# Designing a nanobody against UPF0250 protein CBE42_06990

The target is UPF0250 protein CBE42_06990, from Gammaproteobacteria.

Target sequence: MNTENESLIDFPCDFPIKVIGKSDSDIDEHVVGILLKYVSTIYEGAVRSRRSKNGNYVALTITIKVTSQTQLDQIYQALGASDRVVMIL

Starting nanobody, numbered sequentially along the chain: EVQLVESGGGVVQPGGSLRLSCAASGSVSSINLAAWYRQAPGKQRELVALILSSGSTDSADSVKGRFTISRVNAKDTVYLQMNSLRPEDTALYYCYMWRYLRGRSYVYWGQGTLVTVSS

Here is the predicted structure of the unmutated complex.
């Protein structure tokens, strides 16, 4: 009688994707380039970044409009496949 | 303030070619990502191709092998070379530029240039 795992997110919604990547000059554009294959656009002010305490990593929060769980799953898979992405939160 | 100016649209026969260009006006010193979108009548706007500051590119499956995006970094000018055009490529084509600077992202859109592919 286990409940089925399924999204409780009401779509469409604005979803904050959090990504930890290696600190370099183009991690932000790399991540945005991946996301643009799955979302229609990245809006003004949607990307925020913060360097880690040690400076070796960058935490990116990217707010995107997602329309389905399938789309969101595809996004996580694409980000997870990147060598520059260390962790997806 | 930055404005994007597109040019190069027009009417062309199937199998023909067009080259779109997009130039940023104003004081834009570093565009990180540029792209072309298109919107056909009655359809949603879709990504056609993108290019990173590194020169790395990607394109929609529907245009792979036919369209090539390129950029001239010194002038923040972006091109879309469209070959082997088909009637389904008829759309309003928009330039998009994304810039990340000092923890803030900036987005710029063009007004669009019309491409019509007709027999």
């Amino acid at each position: 009688m286990n409940t089925e795992n399924e999204s409780l997110i009401d779509f469409p919604c604005d979803f904050p994707i959090k990504v930890i990547g290696k600190s370099d000059s183009d991690i932000d554009e790399h991540v945005v380039g991946i996301l643009l294959k799955y979302v229609s656009t990245i809006y003004e002010g949607a990307v925020r970044s913060r360097r880690s305490k040690n400076g070796n990593y960058v935490a990116l929060t990217i707010t995107i409009k997602v329309t389905s769980q399938t789309q969101l799953d595809q996004i996580y898979q694409a980000l997870g496949a990147s060598d520059r992405v260390v962790m997806i939160l | 303030e930055v404005q994007l100016v597109e040019s190069g649209g027009g009417v062309v026969q199937p199998g023909g070619s067009l080259r779109l260009s997009c130039a940023a006006s104003g004081s834009v010193s570093s565009i990180n990502l540029a792209a072309w979108y298109r919107q056909a009548p009655g359809k949603q706007r879709e990504l056609v191709a993108l290019i990173l500051s590194s020169g790395s590119t990607d394109s929609a499956d529907s245009v792979k092998g036919r369209f090539t995006i390129s950029r001239v970094n010194a002038k923040d000018t972006v091109y879309l070379q469209m070959n082997s055009l088909r009637p389904e490529d008829t759309a309003l084509y928009y330039c998009y530029m994304w810039r990340y600077l000092r923890g803030r992202s900036y987005v710029y859109w063009g007004q669009g240039t019309l491409v019509t592919v007709s027999s």

All structures and binding outcomes here come from computation, and none has been measured.

## Across the three CDR loops

Round 1. What happens when D58R reverses a charge in the nanobody's CDR2?

Result: Computed binding goes down. Asp58 lies against target Lys37 and forms a salt bridge with it, whereas the arginine variant cannot be placed reliably on the target. Replacing an attraction with two neighbouring positive charges is the likely problem. The starting sequence remains the working design.

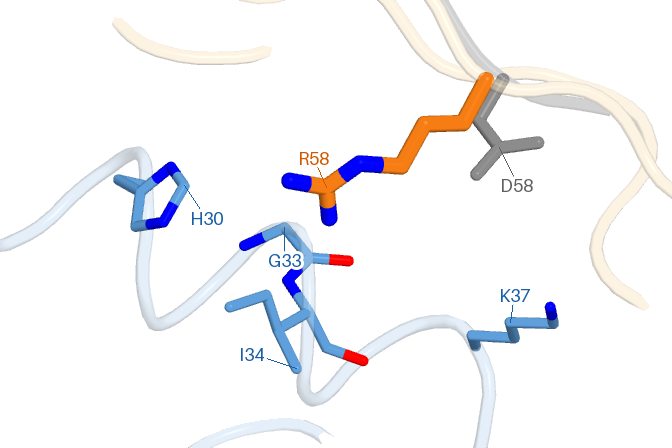
D58R near target Gly33 and Lys37, with the old side chain gray, the new one orange and the target's residues blue. Here and below, any dashes link polar atoms that lie close in one sampled model; only those that persist from model to model count as bonds in the text.

Round 2. How does N32Y, which puts an aromatic ring into CDR1, affect binding?

Result: The variant is predicted to bind worse, so Asn32 stays. The asparagine rests against target Glu29. With tyrosine, the binding arrangement is uncertain, so we can only suppose that a rigid ring suits this acidic spot poorly.

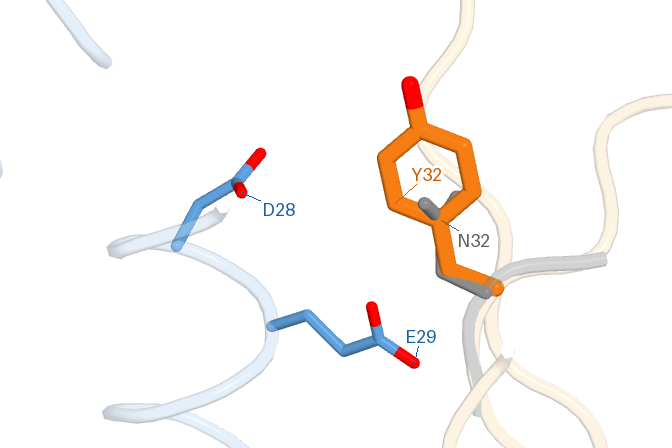
N32Y beside target Asp28 and Glu29.

Round 3. What does a positive charge in CDR3, introduced by V107K, do?

Result: The predicted effect is negative, and the edit is dropped. Val107 sits against target Tyr43 and Glu44, and its backbone hydrogen-bonds to Glu44. Lysine might seem a natural partner for that glutamate, but no dependable complex emerges. The compact, nonpolar shape of valine may matter more than a possible charge pair.

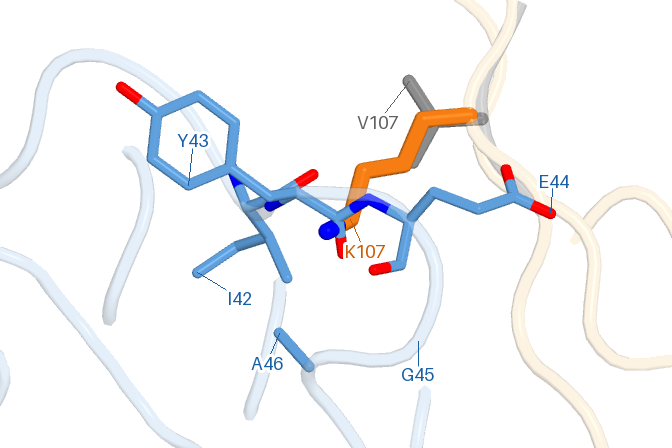
V107K, laid onto the earlier design's pose, near target Tyr43 and Glu44.

Round 4. What follows when W98R exchanges a CDR3 tryptophan for arginine?

Result: The edit is predicted to destabilize the complex, so Trp98 remains. Its broad ring touches target Asp28, Glu29, Val32 and Val47, while the arginine variant has no well-defined position on the target. Arginine complements the acids in charge but probably cannot cover the valines as tryptophan does.

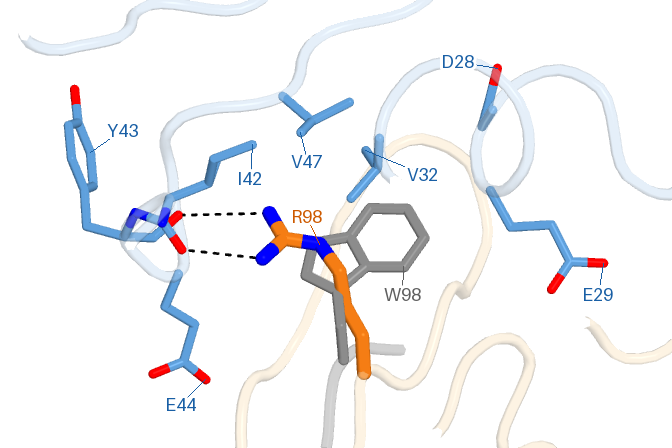
W98R among target Asp28, Glu29, Val32 and Val47.

Round 5. How does a larger hydrophobic side chain fare in CDR1, with L33F?

Result: Computed binding falls, and the working design is unchanged. Leu33 nestles against Val32 and Leu36 on the target's helix. With phenylalanine, the model is unsure how the proteins meet. Both side chains are nonpolar, which suggests a problem of size or shape.

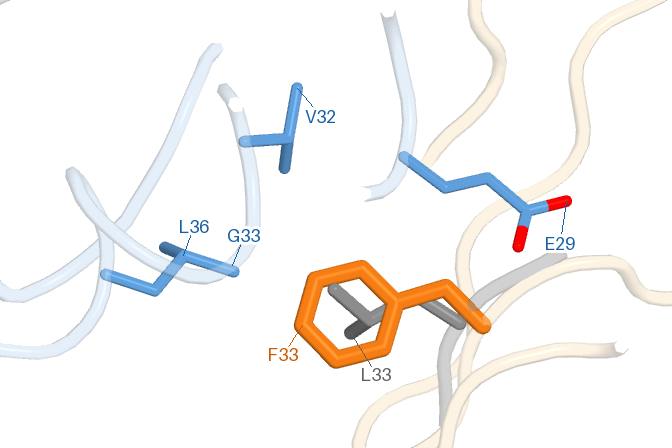
L33F facing target Val32, Gly33 and Leu36.

## CDR3 and the target's loop and strand

Round 6. What happens when Y100L replaces a CDR3 tyrosine with leucine?

Result: The variant is predicted to bind better and becomes the working design. Tyr100 touches target Asp28 and Val47 and hydrogen-bonds to both the side chain and backbone of Ser49. Leu100 gives up those bonds and rests against Asp28 and Ser49. Meanwhile, the nanobody's Gly103 gains a backbone-to-backbone hydrogen bond with target Ser49. The smaller side chain may let the loop settle against the target's strand.

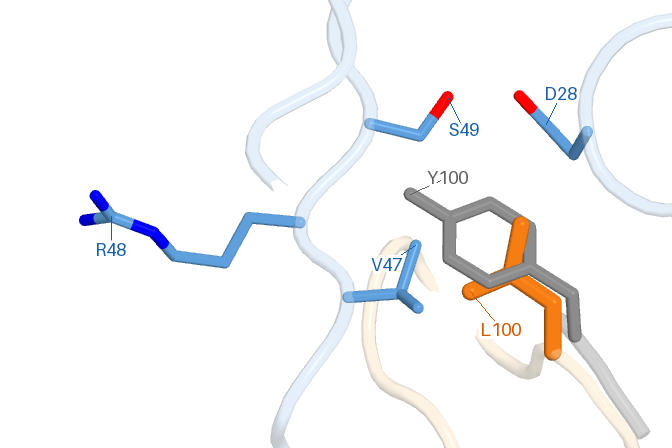
Y100L near target Asp28, Val47 and Ser49.

Round 7. Further along CDR3, what comes of swapping one ring for another with Y106H?

Result: Computed binding goes up, and His106 is carried forward. Tyrosine only leans on target Glu44, whereas histidine hydrogen-bonds to it, a plausible source of the gain. Elsewhere, the nanobody's Leu50 reaches target Leu36. Its Arg104 also comes close to target Arg48, a pairing of like charges that does not prevent the improvement.

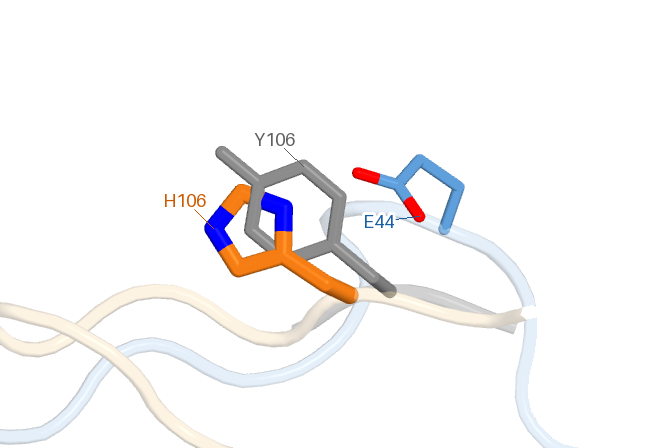
Y106H beside target Glu44.

Round 8. What does histidine do at the next position, in V107H?

Result: The variant is predicted to bind far worse, so Val107 stays. His107 keeps valine's contacts with target Tyr43 and Glu44 and adds hydrogen bonds to Glu44 and the Ile42 backbone. However, the nanobody's Tyr37 and Tyr96 lose their bonds to the backbone of target Ser40 and Ile42, respectively, and its Leu50 leaves target Leu36. As with lysine, a larger polar residue seems to fit badly here, and the new bonds apparently come at the expense of established ones.

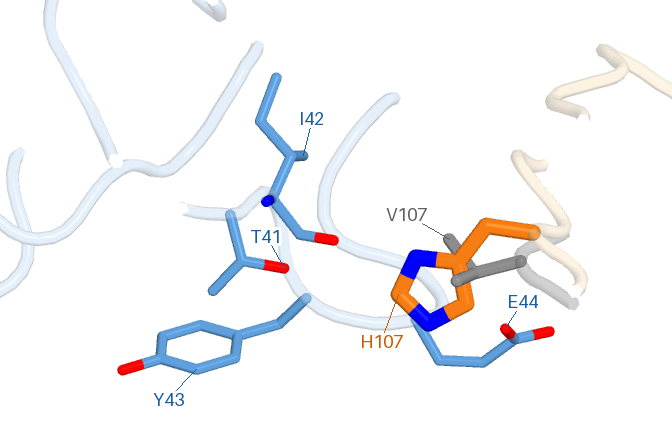
V107H alongside target Ile42, Tyr43 and Glu44.

Round 9. What is the effect of G103F, which gives a CDR3 glycine a bulky side chain?

Result: The predicted effect is negative, and glycine is retained. Phe103 preserves the backbone bond to target Ser49 and adds packing against that residue, while the nanobody's Leu50 loses touch with target Leu36. The local contacts do not explain the decline, though the loop may need glycine's flexibility.

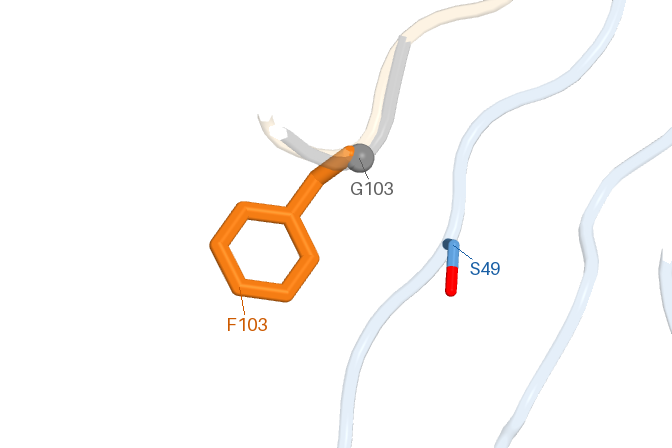
G103F next to target Ser49.

Round 10. How does the complex respond to S105N, a somewhat longer polar residue in CDR3?

Result: The edit is predicted to stabilize the complex and joins the working design. Ser105 already hydrogen-bonds to the backbone of target Gly45, Ala46 and Val47. Asparagine extends this network to Tyr43 and packs against Gly45, although the backbone-to-backbone bond with Val47 disappears. An amide can both donate and accept hydrogen bonds, which probably suits this stretch of exposed backbone.

Nearby, the nanobody's Trp98 gains contact with target Ile42, and His106 packs against target Glu44. In CDR2, Leu50 loses target Leu36, and Ser54 loses a backbone bond to target Glu29.

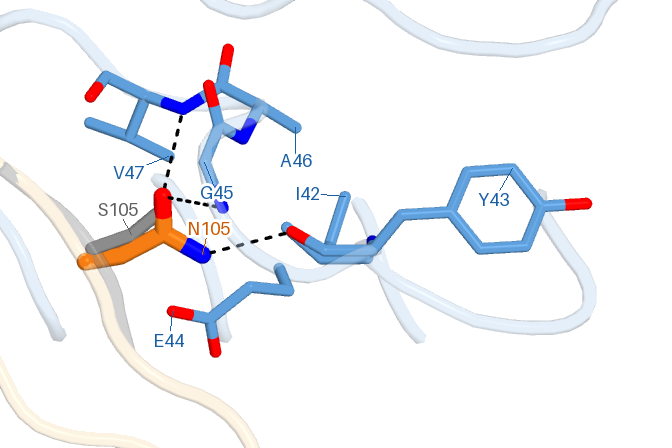
S105N along target Tyr43, Gly45, Ala46 and Val47.

Round 11. What does tyrosine to leucine do at the base of CDR3, in Y96L?

Result: Computed binding drops sharply, so Tyr96 is kept. The tyrosine hydrogen-bonds to the backbone of target Ile42, while leucine, shorter and without a hydroxyl, makes no lasting contact with the target. Other links go too: the nanobody's Asn32 loses its bond to target Glu29, Tyr37 its bond to target Ser40, and Trp98 its contact with target Ile42. Tyr96 therefore appears to anchor much of the interface.

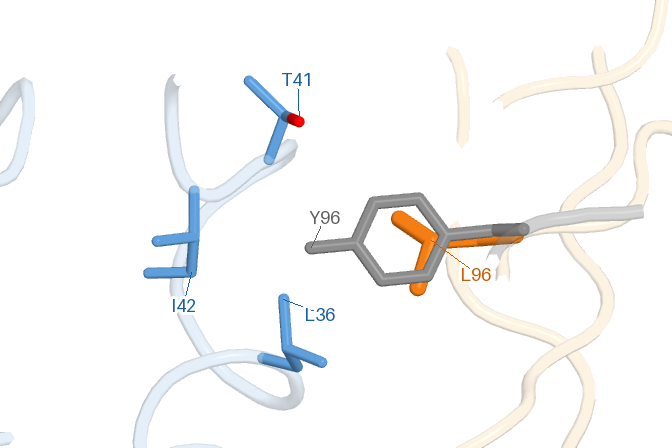
Y96L near target Leu36, Thr41 and Ile42.

## CDR1, CDR2 and the target's helix

Round 12. What happens when L50T makes a CDR2 residue smaller and more polar?

Result: Computed binding is about the same, and the working design keeps leucine. Leu50 lies against target Gly33, while threonine only grazes target Leu36. The leucine contact seems to contribute little at this stage.

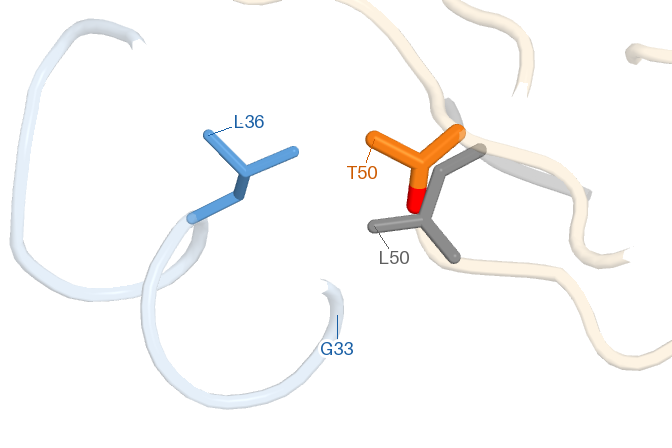
L50T opposite target Gly33 and Leu36.

Round 13. Back in CDR1, how does the positive charge of N32R fare?

Result: The predicted effect is roughly neutral, so Asn32 remains. Asparagine touches and hydrogen-bonds to target Glu29. Arginine keeps touching it and forms salt bridges with target Asp26, Asp28 and Glu29, while the nanobody's Asn105 regains its backbone bond with target Val47. But Trp98 loses contact with target Glu29 and Ile42, which may cancel those gains. A flexible polar side chain seems to be tolerated here more readily than tyrosine's ring.

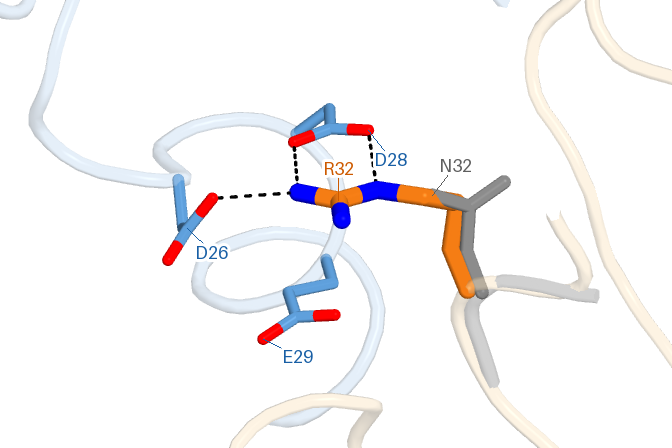
N32R facing target Asp26, Asp28 and Glu29.

Round 14. What does an aromatic residue do in CDR2, with L50Y?

Result: The variant is predicted to bind about as well as the working design and is not adopted. Tyrosine touches target Gly33, as leucine does, and adds a hydrogen bond to its backbone. That bond may merely repay the cost of removing water from the polar groups involved.

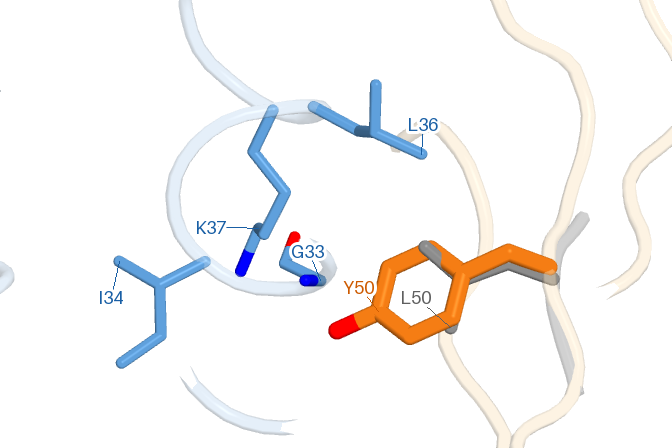
L50Y near target Gly33, Leu36 and Lys37.

Round 15. What comes of L52I, which changes only the branching of a CDR2 side chain?

Result: Computed binding rises, and Ile52 enters the working design. Leucine touches target Glu29, while isoleucine reaches both Glu29 and His30. Around it, the nanobody's Ser54 now touches and hydrogen-bonds to target Asp26, and Leu50 regains target Leu36, although Ser53 loses its backbone bond to target Glu29. The new branching probably seats CDR2 more snugly along the helix.

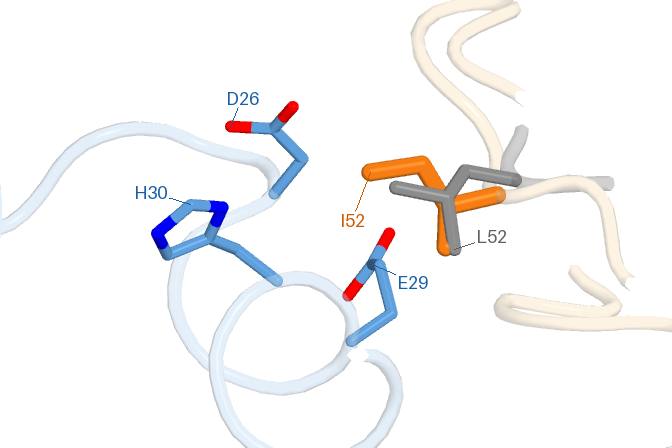
L52I beside target Asp26, Glu29 and His30.

Round 16. With the working design changed since round 5, how does L33F fare in CDR1?

Result: The predicted effect is strongly negative, and Leu33 stays. Phenylalanine keeps leucine's contacts with target Val32 and Leu36 and adds Gly33, while the nanobody's Ser53 recovers its backbone bond to target Glu29. Yet Leu50, Ser54 and Trp98 lose their packing against target Leu36, Asp26 and Ile42, respectively. The ring may wedge the surfaces apart, which would fit both rounds with this edit.

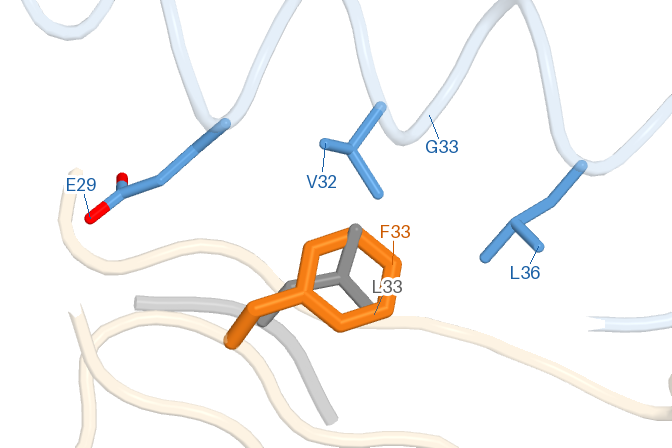
L33F against target Val32, Gly33 and Leu36.

Round 17. What does L50Y do now that CDR2 carries Ile52?

Result: The variant is predicted to bind worse, so leucine is retained. Leu50 now touches target Gly33 and Leu36. Tyrosine touches Gly33 and Lys37 instead, without the hydrogen bond it made in round 14. Replacing leucine seems to cost little when it touches only Gly33, and more once it also reaches Leu36.

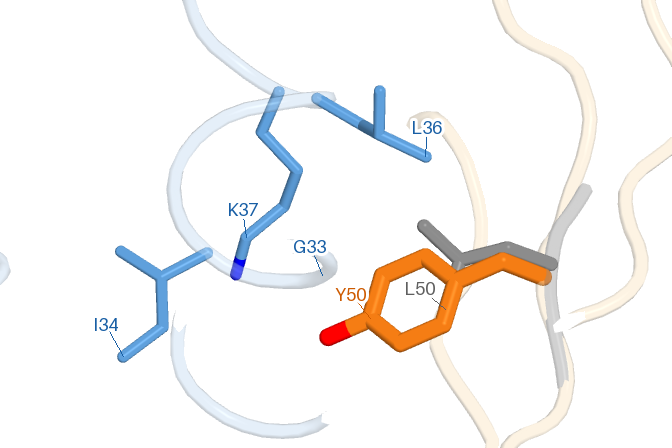
L50Y near target Gly33, Leu36 and Lys37.

## The whole interface

The best design carries L52I+Y100L+S105N+Y106H. It is predicted to bind far better than the starting nanobody, and its interface is modelled with confidence.

Final sequence: EVQLVESGGGVVQPGGSLRLSCAASGSVSSINLAAWYRQAPGKQRELVALIISSGSTDSADSVKGRFTISRVNAKDTVYLQMNSLRPEDTALYYCYMWRLLRGRNHVYWGQGTLVTVSS

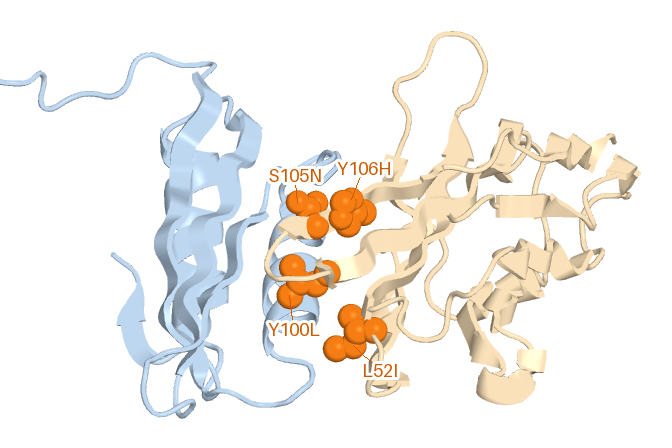
The final complex, with the target pale blue, the nanobody pale orange and the side chains that differ from the start shown as orange spheres.

Along the target's helix, the predictions favor well-fitted aliphatic side chains on the nanobody: Leu33 against target Val32 and Leu36, Leu50 against Gly33 and Leu36, and Ile52 against Glu29 and His30. The broad ring of Trp98 spans the helix and target Ile42 and Val47. Around these, the nanobody keeps Asp58 opposite target Lys37, and small polar residues at 32, 53 and 54 facing target Glu29 and Asp26.

Along the target's loop and strand, the predictions favor hydrogen bonds to the backbone: from the nanobody's Tyr37 to Ser40, Tyr96 to Ile42, Asn105 to Tyr43 and Gly45 through Val47, and Gly103 to Ser49. They also prefer histidine at 106 for target Glu44, leucine over tyrosine at 100, and compact valine at 107.

They argue against aromatic bulk at nanobody positions 32, 33 and 103, and at 50 once Ile52 is present. Also best avoided are arginine at 58 or 98, lysine or histidine at 107, and the loss of Tyr96. On this target, extra contacts at one position often bring no predicted gain when established contacts elsewhere give way.